# Reading a minibinder interface on Legionella ribonuclease 3

The binder covered a mostly helical surface on the RNase III domain of ribonuclease 3 from Legionella pneumophila, where hydrophobic side chains were bordered by charged residues and loops. Every gain, loss and lack of change described here was a computed estimate, and the structures were likewise modelled, not measured.

Target sequence: LERLCRRLNYHFNNIAYLKQALTHCSAGSDNYERFEFLGDSILSFVIANELFNRFPLHSEGQLSRLRSFLVKGEMLAEIAREIGLGDYLFLGQGELRSGGFRRTSILADALEAILAAIYLDGG

Starting binder, 69 residues: MSETVREFLQFFRDNPELHRESQETVARNARKYAEIESWDDPGHFMFFMLLAKAVQLAAEAEAEERAAQ

Computed backbone of the complex, before any changes:
């Protein structure tokens, strides 16, 4: 997990947050679903805040469209693949056998959950 | 190239100043990205990774279109 934390640019005070964010519902009840719910909102805010501050001369419509593309599941999954996130996921045997570590939706959801874990840990 | 990437390439073509500013933002922060441990804001880091990927995908899609001429 230390290598993953370096790729995330974050060191956890309580590693249990990261472990929960990496747990698919097939692998346990303490899984990433509630973290994903929170992370979706955190991601939207963080990206909107960055766009607002960095592109002050562009319209709300331009920024809203760019934000929607940046936070799409396909984009999140691309980032997750780039950092090798699939190798760290906890998946149940059925999900593992079906290639869940490569699935776009799982990768995107886990990345959102990790963002929530970072903020819960003290960000 | 996926439909999502095609739509985004068109978005940058329709908004060329935003495209250029995105490219410049990525270039200014490229050294920070290469030294991941020097970033101290996880939100800013996530934004940079996503914006850099978006710029990369647009450039690749554009190159694919030229090669297909």
């Amino acid at each position: 997990l230390e290598r993953l934390c370096r790729r995330l640019n974050y060191h956890f005070n309580n590693i249990a947050y990261l472990k929960q964010a990496l747990t698919h519902c097939s692998a346990g009840s303490d899984n990433y679903e509630r973290f994903e719910f929170l992370g979706d909102s955190i991601l939207s805010f963080v990206i909107a805040n960055e766009l607002f501050n960095r592109f002050p001369l562009h319209s709300e419509g331009q920024l809203s469209r760019l934000r929607s593309f940046l936070v799409k599941g396909e984009m999140l999954a691309e980032i997750a693949r780039e950092i090798g996130l699939g190798d760290y996921l906890f998946l149940g045997q059925g999900e593992l056998r079906s290639g869940g570590f490569r699935r776009t939706s799982i990768l995107a959801d886990a990345l959102e959950a990790i963002l929530a874990a970072i903020y819960l840990d003290g960000g | 190239m996926s439909e999502t990437v095609r739509e985004f390439l068109q978005f940058f073509r329709d908004n060329p100043e935003l495209h250029r500013e995105s490219q410049e933002t990525v270039a200014r922060n490229a050294r920070k990205y290469a030294e991941i441990e020097s970033w101290d804001d996880p939100g800013h880091f996530m934004f940079f990774m996503l914006l850099a990927k978006a710029v990369q995908l647009a450039a690749e899609a554009e190159a694919e279109e030229r090669a297909a001429q």

The binder's helix 1 lay against target Leu66 and Phe69, helix 2 against target Phe55 and His58, and helix 3 across target Ile47, Leu70, Met75 and Ile79. Each mutant was made from, and compared with, the current lead, initially the starting binder.

## 1. p.Leu18Met

Leu18, in binder helix 2, rested against target Phe55, His58 and Leu66. Swapping it for methionine left predicted affinity about the same, and the starting binder stayed the lead. Met18 kept those partners and added target Gln62, suggesting that either hydrophobic side chain suited this patch.

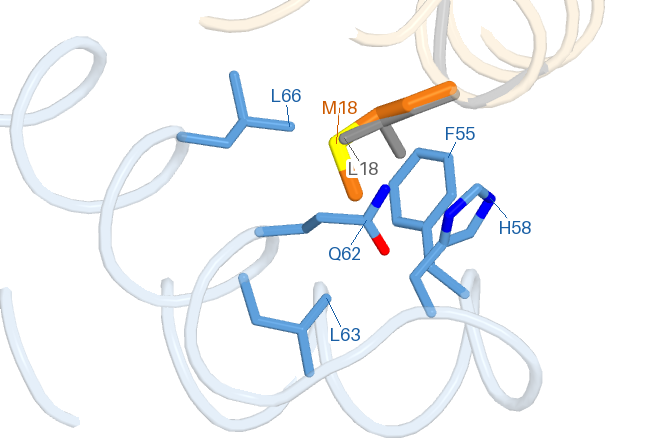
The p.Leu18Met swap, with the old side chain in gray, the new one in orange, and target Phe55, His58, Gln62 and Leu66 in blue. The close-ups each come from a single predicted structure, whose polar contacts are dashed; the text follows the consensus of the predictions, so the two can differ.

## 2. p.Met49Gln

Binder Met49, in helix 3, leaned on target Ile79. The calculation was indifferent to glutamine, which was not kept. Gln49 only grazed Ile79, so close packing at this spot probably mattered little.

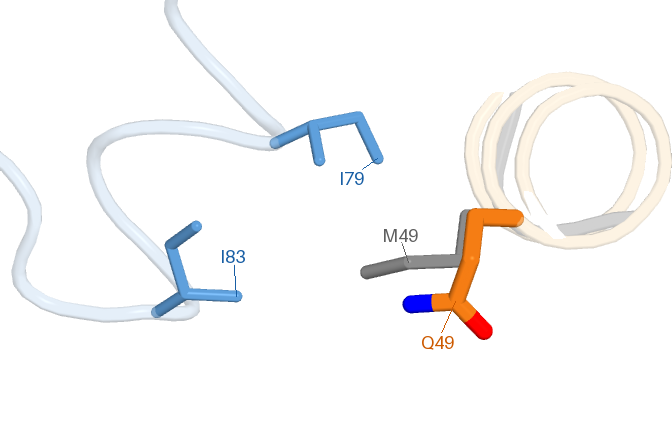
The p.Met49Gln swap beside target Ile79 and Ile83.

## 3. p.Ser38Tyr and p.His44Glu

Ser38, in a binder loop, had scarcely reached target Asn9, while His44 in helix 3 hydrogen-bonded to target Glu50 and Arg54. Predicted affinity rose, and the double mutant became the current lead.

Tyr38 lay against target Asn9, Tyr10 and His11. Glu44 stayed against target Glu50 and formed a salt bridge with Arg54. Broader loop contact and charge pairing were both plausible reasons, but neither swap was made alone.

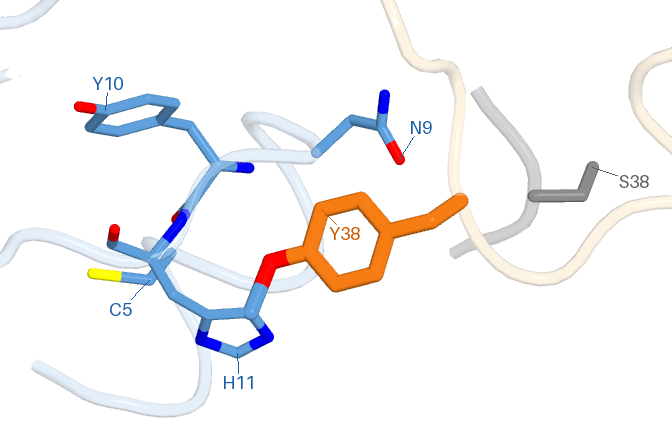
The p.Ser38Tyr swap near target Asn9, Tyr10 and His11.

## 4. p.Tyr38Phe

This swap removed the hydroxyl from binder Tyr38, which touched target Asn9, Tyr10 and His11. Predicted affinity held steady, and tyrosine stayed. Phe38 retained only a glancing contact with Asn9. Losing that packing at no apparent cost hinted that binder Glu44 mattered in the previous mutant, without proving it.

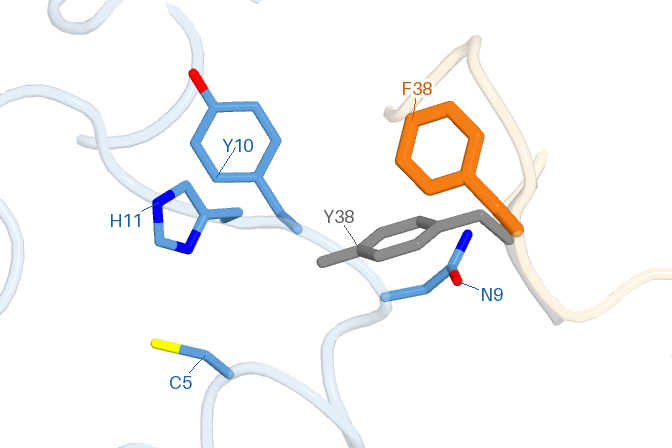
Target Asn9, Tyr10 and His11 around p.Tyr38Phe.

## 5. p.Phe45Thr and p.Leu57Lys

In binder helix 3, Phe45 met target Leu8 and Asn9, and Leu57 met target Met75. With both swapped, the mutant was predicted to bind far more weakly and was set aside.

It could not be placed reliably on the target, so its contacts were unknown. Trading two hydrophobic residues for a small polar one and a charged one may have undermined the helix's packing, but their effects could not be separated.

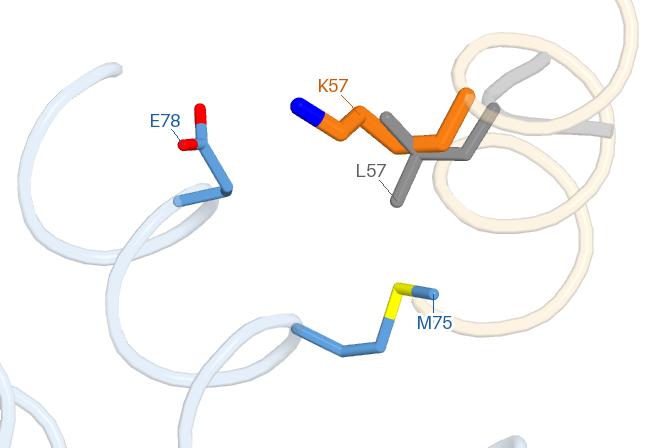
The p.Leu57Lys swap with target Met75 and Glu78.

## 6. p.Phe47Trp

Phe47 of binder helix 3 sat among target Ile47, Glu50, Leu51 and Arg54. Tryptophan was neither favored nor disfavored by the calculation, so the lead kept phenylalanine. The larger ring also reached target Phe55 and Leu70. The site apparently had spare room, with little to gain from filling it.

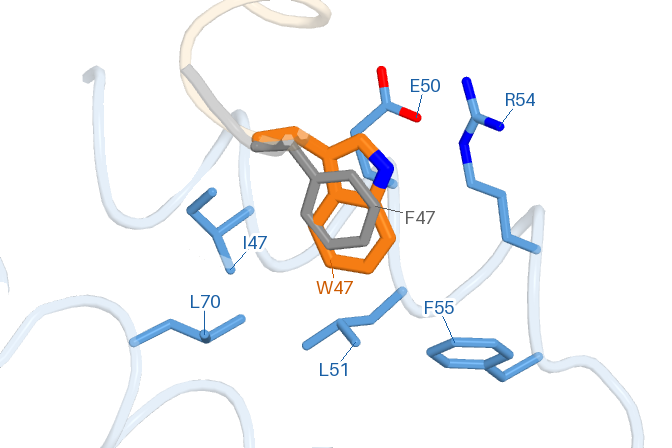
The p.Phe47Trp swap among target Ile47, Glu50, Leu51, Arg54, Phe55 and Leu70.

## 7. p.Phe8Leu

In helix 1, binder Phe8 contacted target Leu66 and Phe69. The leucine mutant was predicted to bind more tightly and took over as the current lead.

Leu8 itself touched only target Phe69. Binder Thr4 lost that ring, but binder Glu7 and Phe11 gained it, and Glu7 formed a salt bridge with target Arg65. A smaller side chain may have let its neighbors settle more favorably against the target.

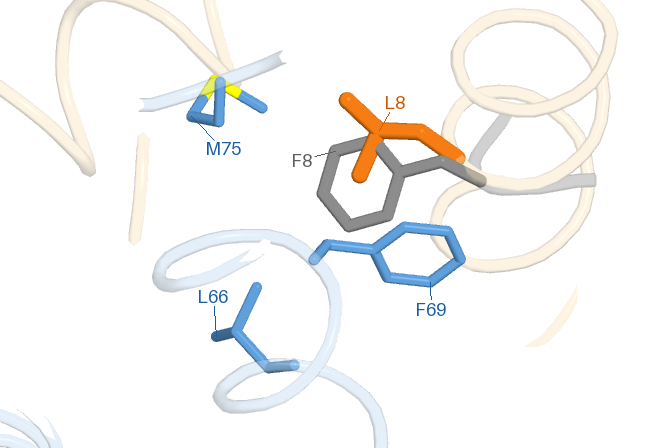
The p.Phe8Leu swap near target Leu66, Phe69 and Met75.

## 8. p.Ser2Arg

Near the binder's N terminus, Ser2 hydrogen-bonded to target Glu74. Predicted affinity was essentially unchanged with arginine, and serine remained. Arg2 found no lasting partner despite the acidic residues nearby, suggesting that this position contributed little.

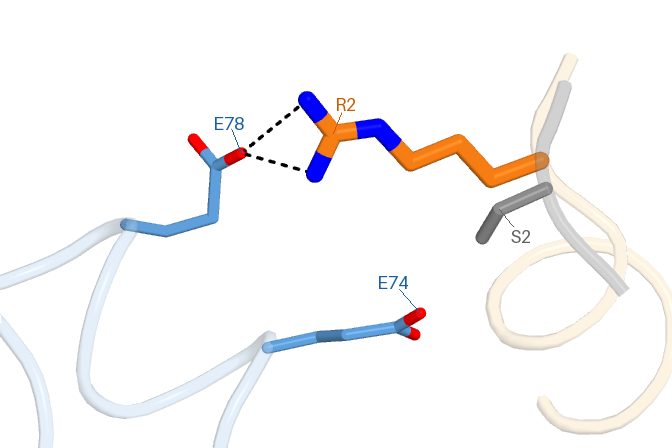
Target Glu74 and Glu78 alongside p.Ser2Arg.

## 9. p.Leu8Tyr

Binder Leu8, resting on target Phe69, was swapped for tyrosine. Predicted affinity fell sharply, and the lead retained leucine.

Tyr8 touched target Phe69 and Met75 and hydrogen-bonded to the Phe69 backbone. However, binder Glu7 switched from target Arg65 to Lys72, and binder Ser2 and Leu50 lost target Glu74 and Leu76, respectively. Since leucine had also outranked phenylalanine, an aromatic ring here probably disturbed the surrounding fit.

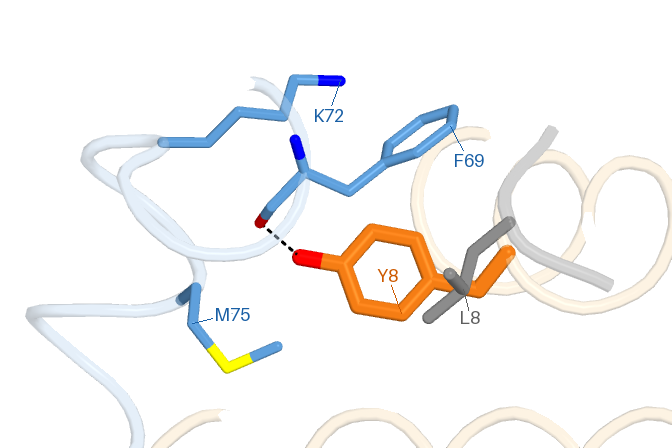
The p.Leu8Tyr swap beside target Phe69, Lys72 and Met75.

## 10. p.Glu21Asn

Glu21 in binder helix 2 lay against target Phe55 and His58, with a hydrogen bond to the histidine. Asparagine gave a similar predicted affinity and was not adopted. The shorter side chain kept only Phe55, while binder Asn29 gained a hydrogen bond to target Arg54. The His58 bond was therefore likely dispensable or compensated.

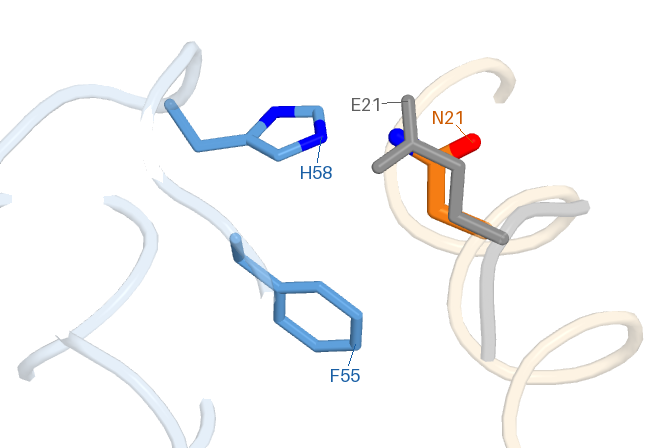
The p.Glu21Asn swap with target Phe55 and His58.

## 11. p.Trp39Thr

The binder's loop residue Trp39 leaned against target Asn9. Threonine was favored by the calculation, making this mutant the current lead.

Thr39 still touched Asn9 and added hydrogen bonding to it, including a backbone-to-backbone link. Binder Glu37 also gained a backbone hydrogen bond with Asn9. Removing the bulky indole may have let the loops pair more closely, outweighing a new approach between the like charges of binder Glu44 and target Glu50.

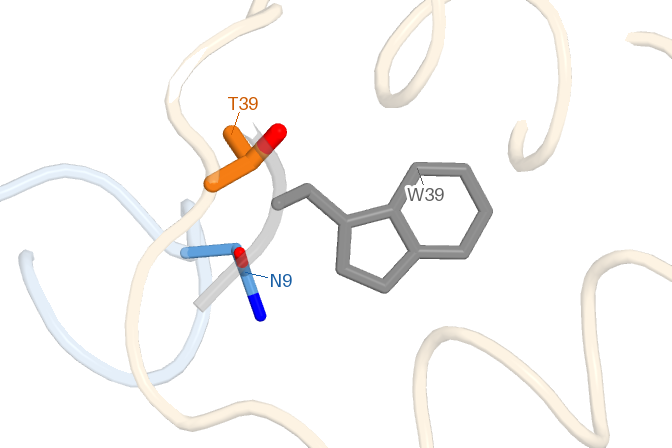
The p.Trp39Thr swap next to target Asn9.

## 12. p.Ser22Ala and p.Met49Leu

Binder Ser22, in helix 2, skimmed target Phe55 and Leu66, while binder Met49 contacted target Ile79. Together the swaps made no clear difference to predicted affinity, and neither was kept. Ala22 just brushed Phe55, and Leu49 preserved the Ile79 contact. Both were conservative replacements that probably left the fit intact.

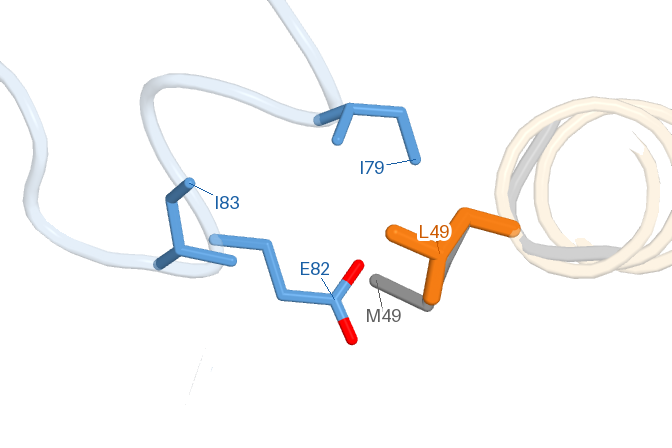
The p.Met49Leu swap near target Ile79, Glu82 and Ile83.

## 13. p.Leu51Ile and p.Lys53Ile

On binder helix 3, Leu51 touched target Leu70, and Lys53 stretched across target Met75, Glu78 and Ile79 to a salt bridge with Glu82. The mutant was predicted to bind about as tightly as the lead, which stayed in place.

Ile51 added target Leu66, whereas Ile53 kept only Met75 and Ile79. Either the salt bridge was worth little, or new contacts offset its loss.

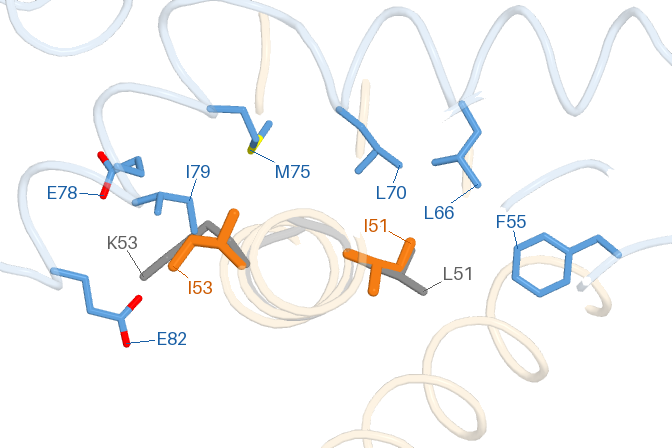
The p.Leu51Ile and p.Lys53Ile swaps with target Leu66, Leu70, Met75, Ile79 and Glu82.

## 14. p.Asn29Val

Asn29 in binder helix 2 made only marginal contact with target Arg54. Valine left predicted affinity level and was not carried forward. Its contact with Arg54 was equally faint, as might be expected at the rim of an interface.

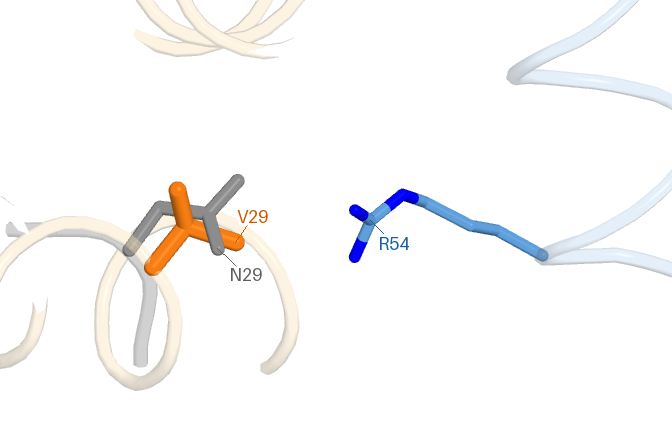
Target Arg54 beside p.Asn29Val.

## 15. p.Ser22Phe

Binder Ser22, lightly touching target Phe55 and Leu66, became phenylalanine. Predicted affinity was lower, so serine stayed.

The ring packed against both residues, but binder Glu7, Phe12 and Phe47 lost their respective contacts with target Arg65, Leu66 and Leu70. Given that alanine had been tolerated in a double mutant, crowding seemed the likeliest cause.

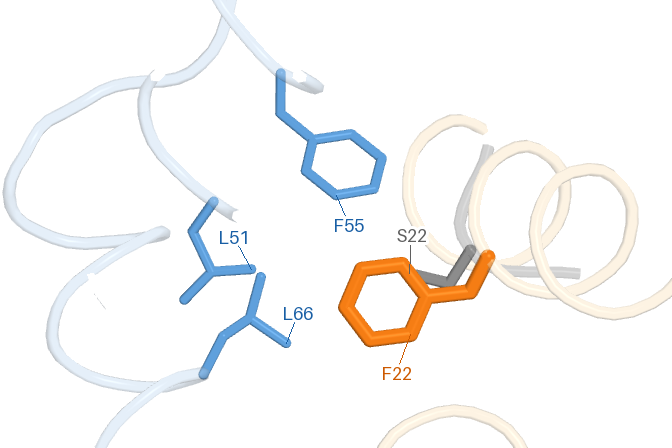
The p.Ser22Phe swap among target Leu51, Phe55 and Leu66.

## 16. p.Phe11Met

Phe11 in binder helix 1 spanned target Gln62, Arg65, Leu66 and Phe69. The calculation disfavored methionine, and the lead was unchanged. Met11 held only Arg65 and Leu66, while binder Asp14 replaced Glu7 as the salt-bridge partner of Arg65. A narrow, flexible chain apparently could not cover this patch as the flat ring had.

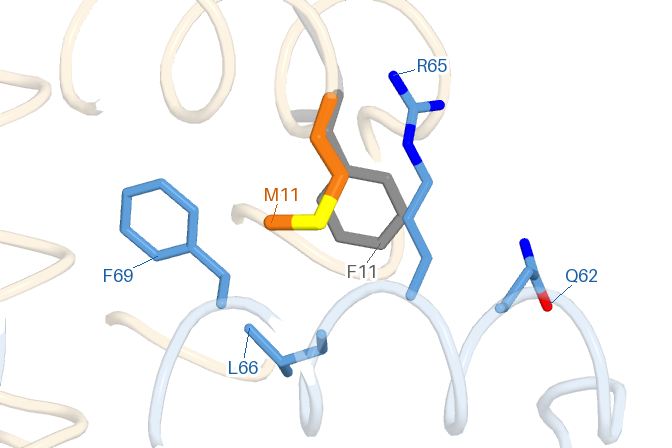
The p.Phe11Met swap with target Gln62, Arg65, Leu66 and Phe69.

## 17. p.Glu21His

Binder Glu21 still touched target Phe55 and hydrogen-bonded to His58. With histidine, predicted affinity hardly moved, and glutamate was retained. His21 touched both residues but hydrogen-bonded to the backbone of target Arg54 instead. As with asparagine, the position seemed to accept a different polar arrangement.

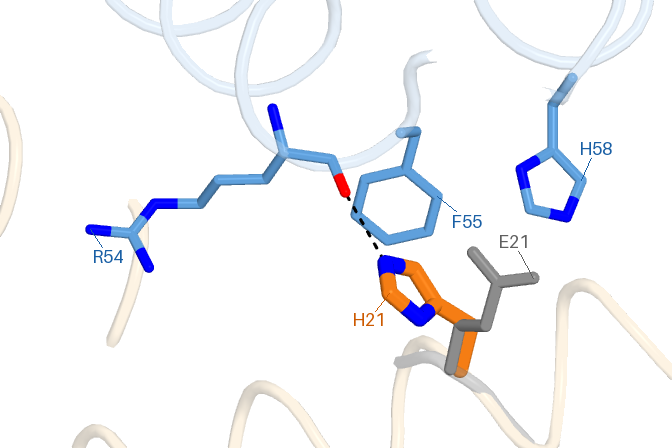
The p.Glu21His swap near target Arg54, Phe55 and His58.

## What the predictions favored on this target

The best design overall was mutant 11, which carried p.Phe8Leu, p.Ser38Tyr, p.Trp39Thr and p.His44Glu. Its predicted affinity was far higher than the starting binder's, and its interface was modelled with confidence.

Final sequence: MSETVRELLQFFRDNPELHRESQETVARNARKYAEIEYTDDPGEFMFFMLLAKAVQLAAEAEAEERAAQ

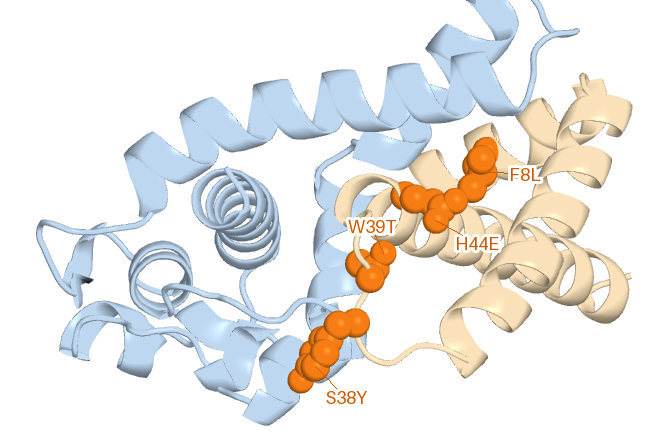
The whole final complex, with the target in pale blue, the binder in pale orange, and side chains that differ from the start as orange spheres.

The favored design laid hydrophobic helix 3 across the target, with binder Phe47 against target Ile47 and Leu51, and binder Leu50 against target Leu70, Met75, Leu76 and Ile79, although Leu50 was never varied. On binder helix 1, the predictions preferred leucine at position 8 and a broad phenylalanine ring at 11, over target Leu66 and Phe69.

At target Asn9, they favored a compact threonine at binder position 39, with backbone hydrogen bonding between the loops. Binder Tyr38 and Glu44 were favored as a pair, the latter offering a negative charge to target Arg54. Binder positions 2, 18, 21, 29, 47 and 49 tolerated the alternatives tried, as did 51 and 53 together.

The predictions argued against aromatic residues at binder position 8, bulk at 22, methionine at 11, and polar replacements at 45 and 57 together. Extra contacts from one side chain were a poor guide to predicted affinity, so a swap was best judged by what also happened to its neighbors.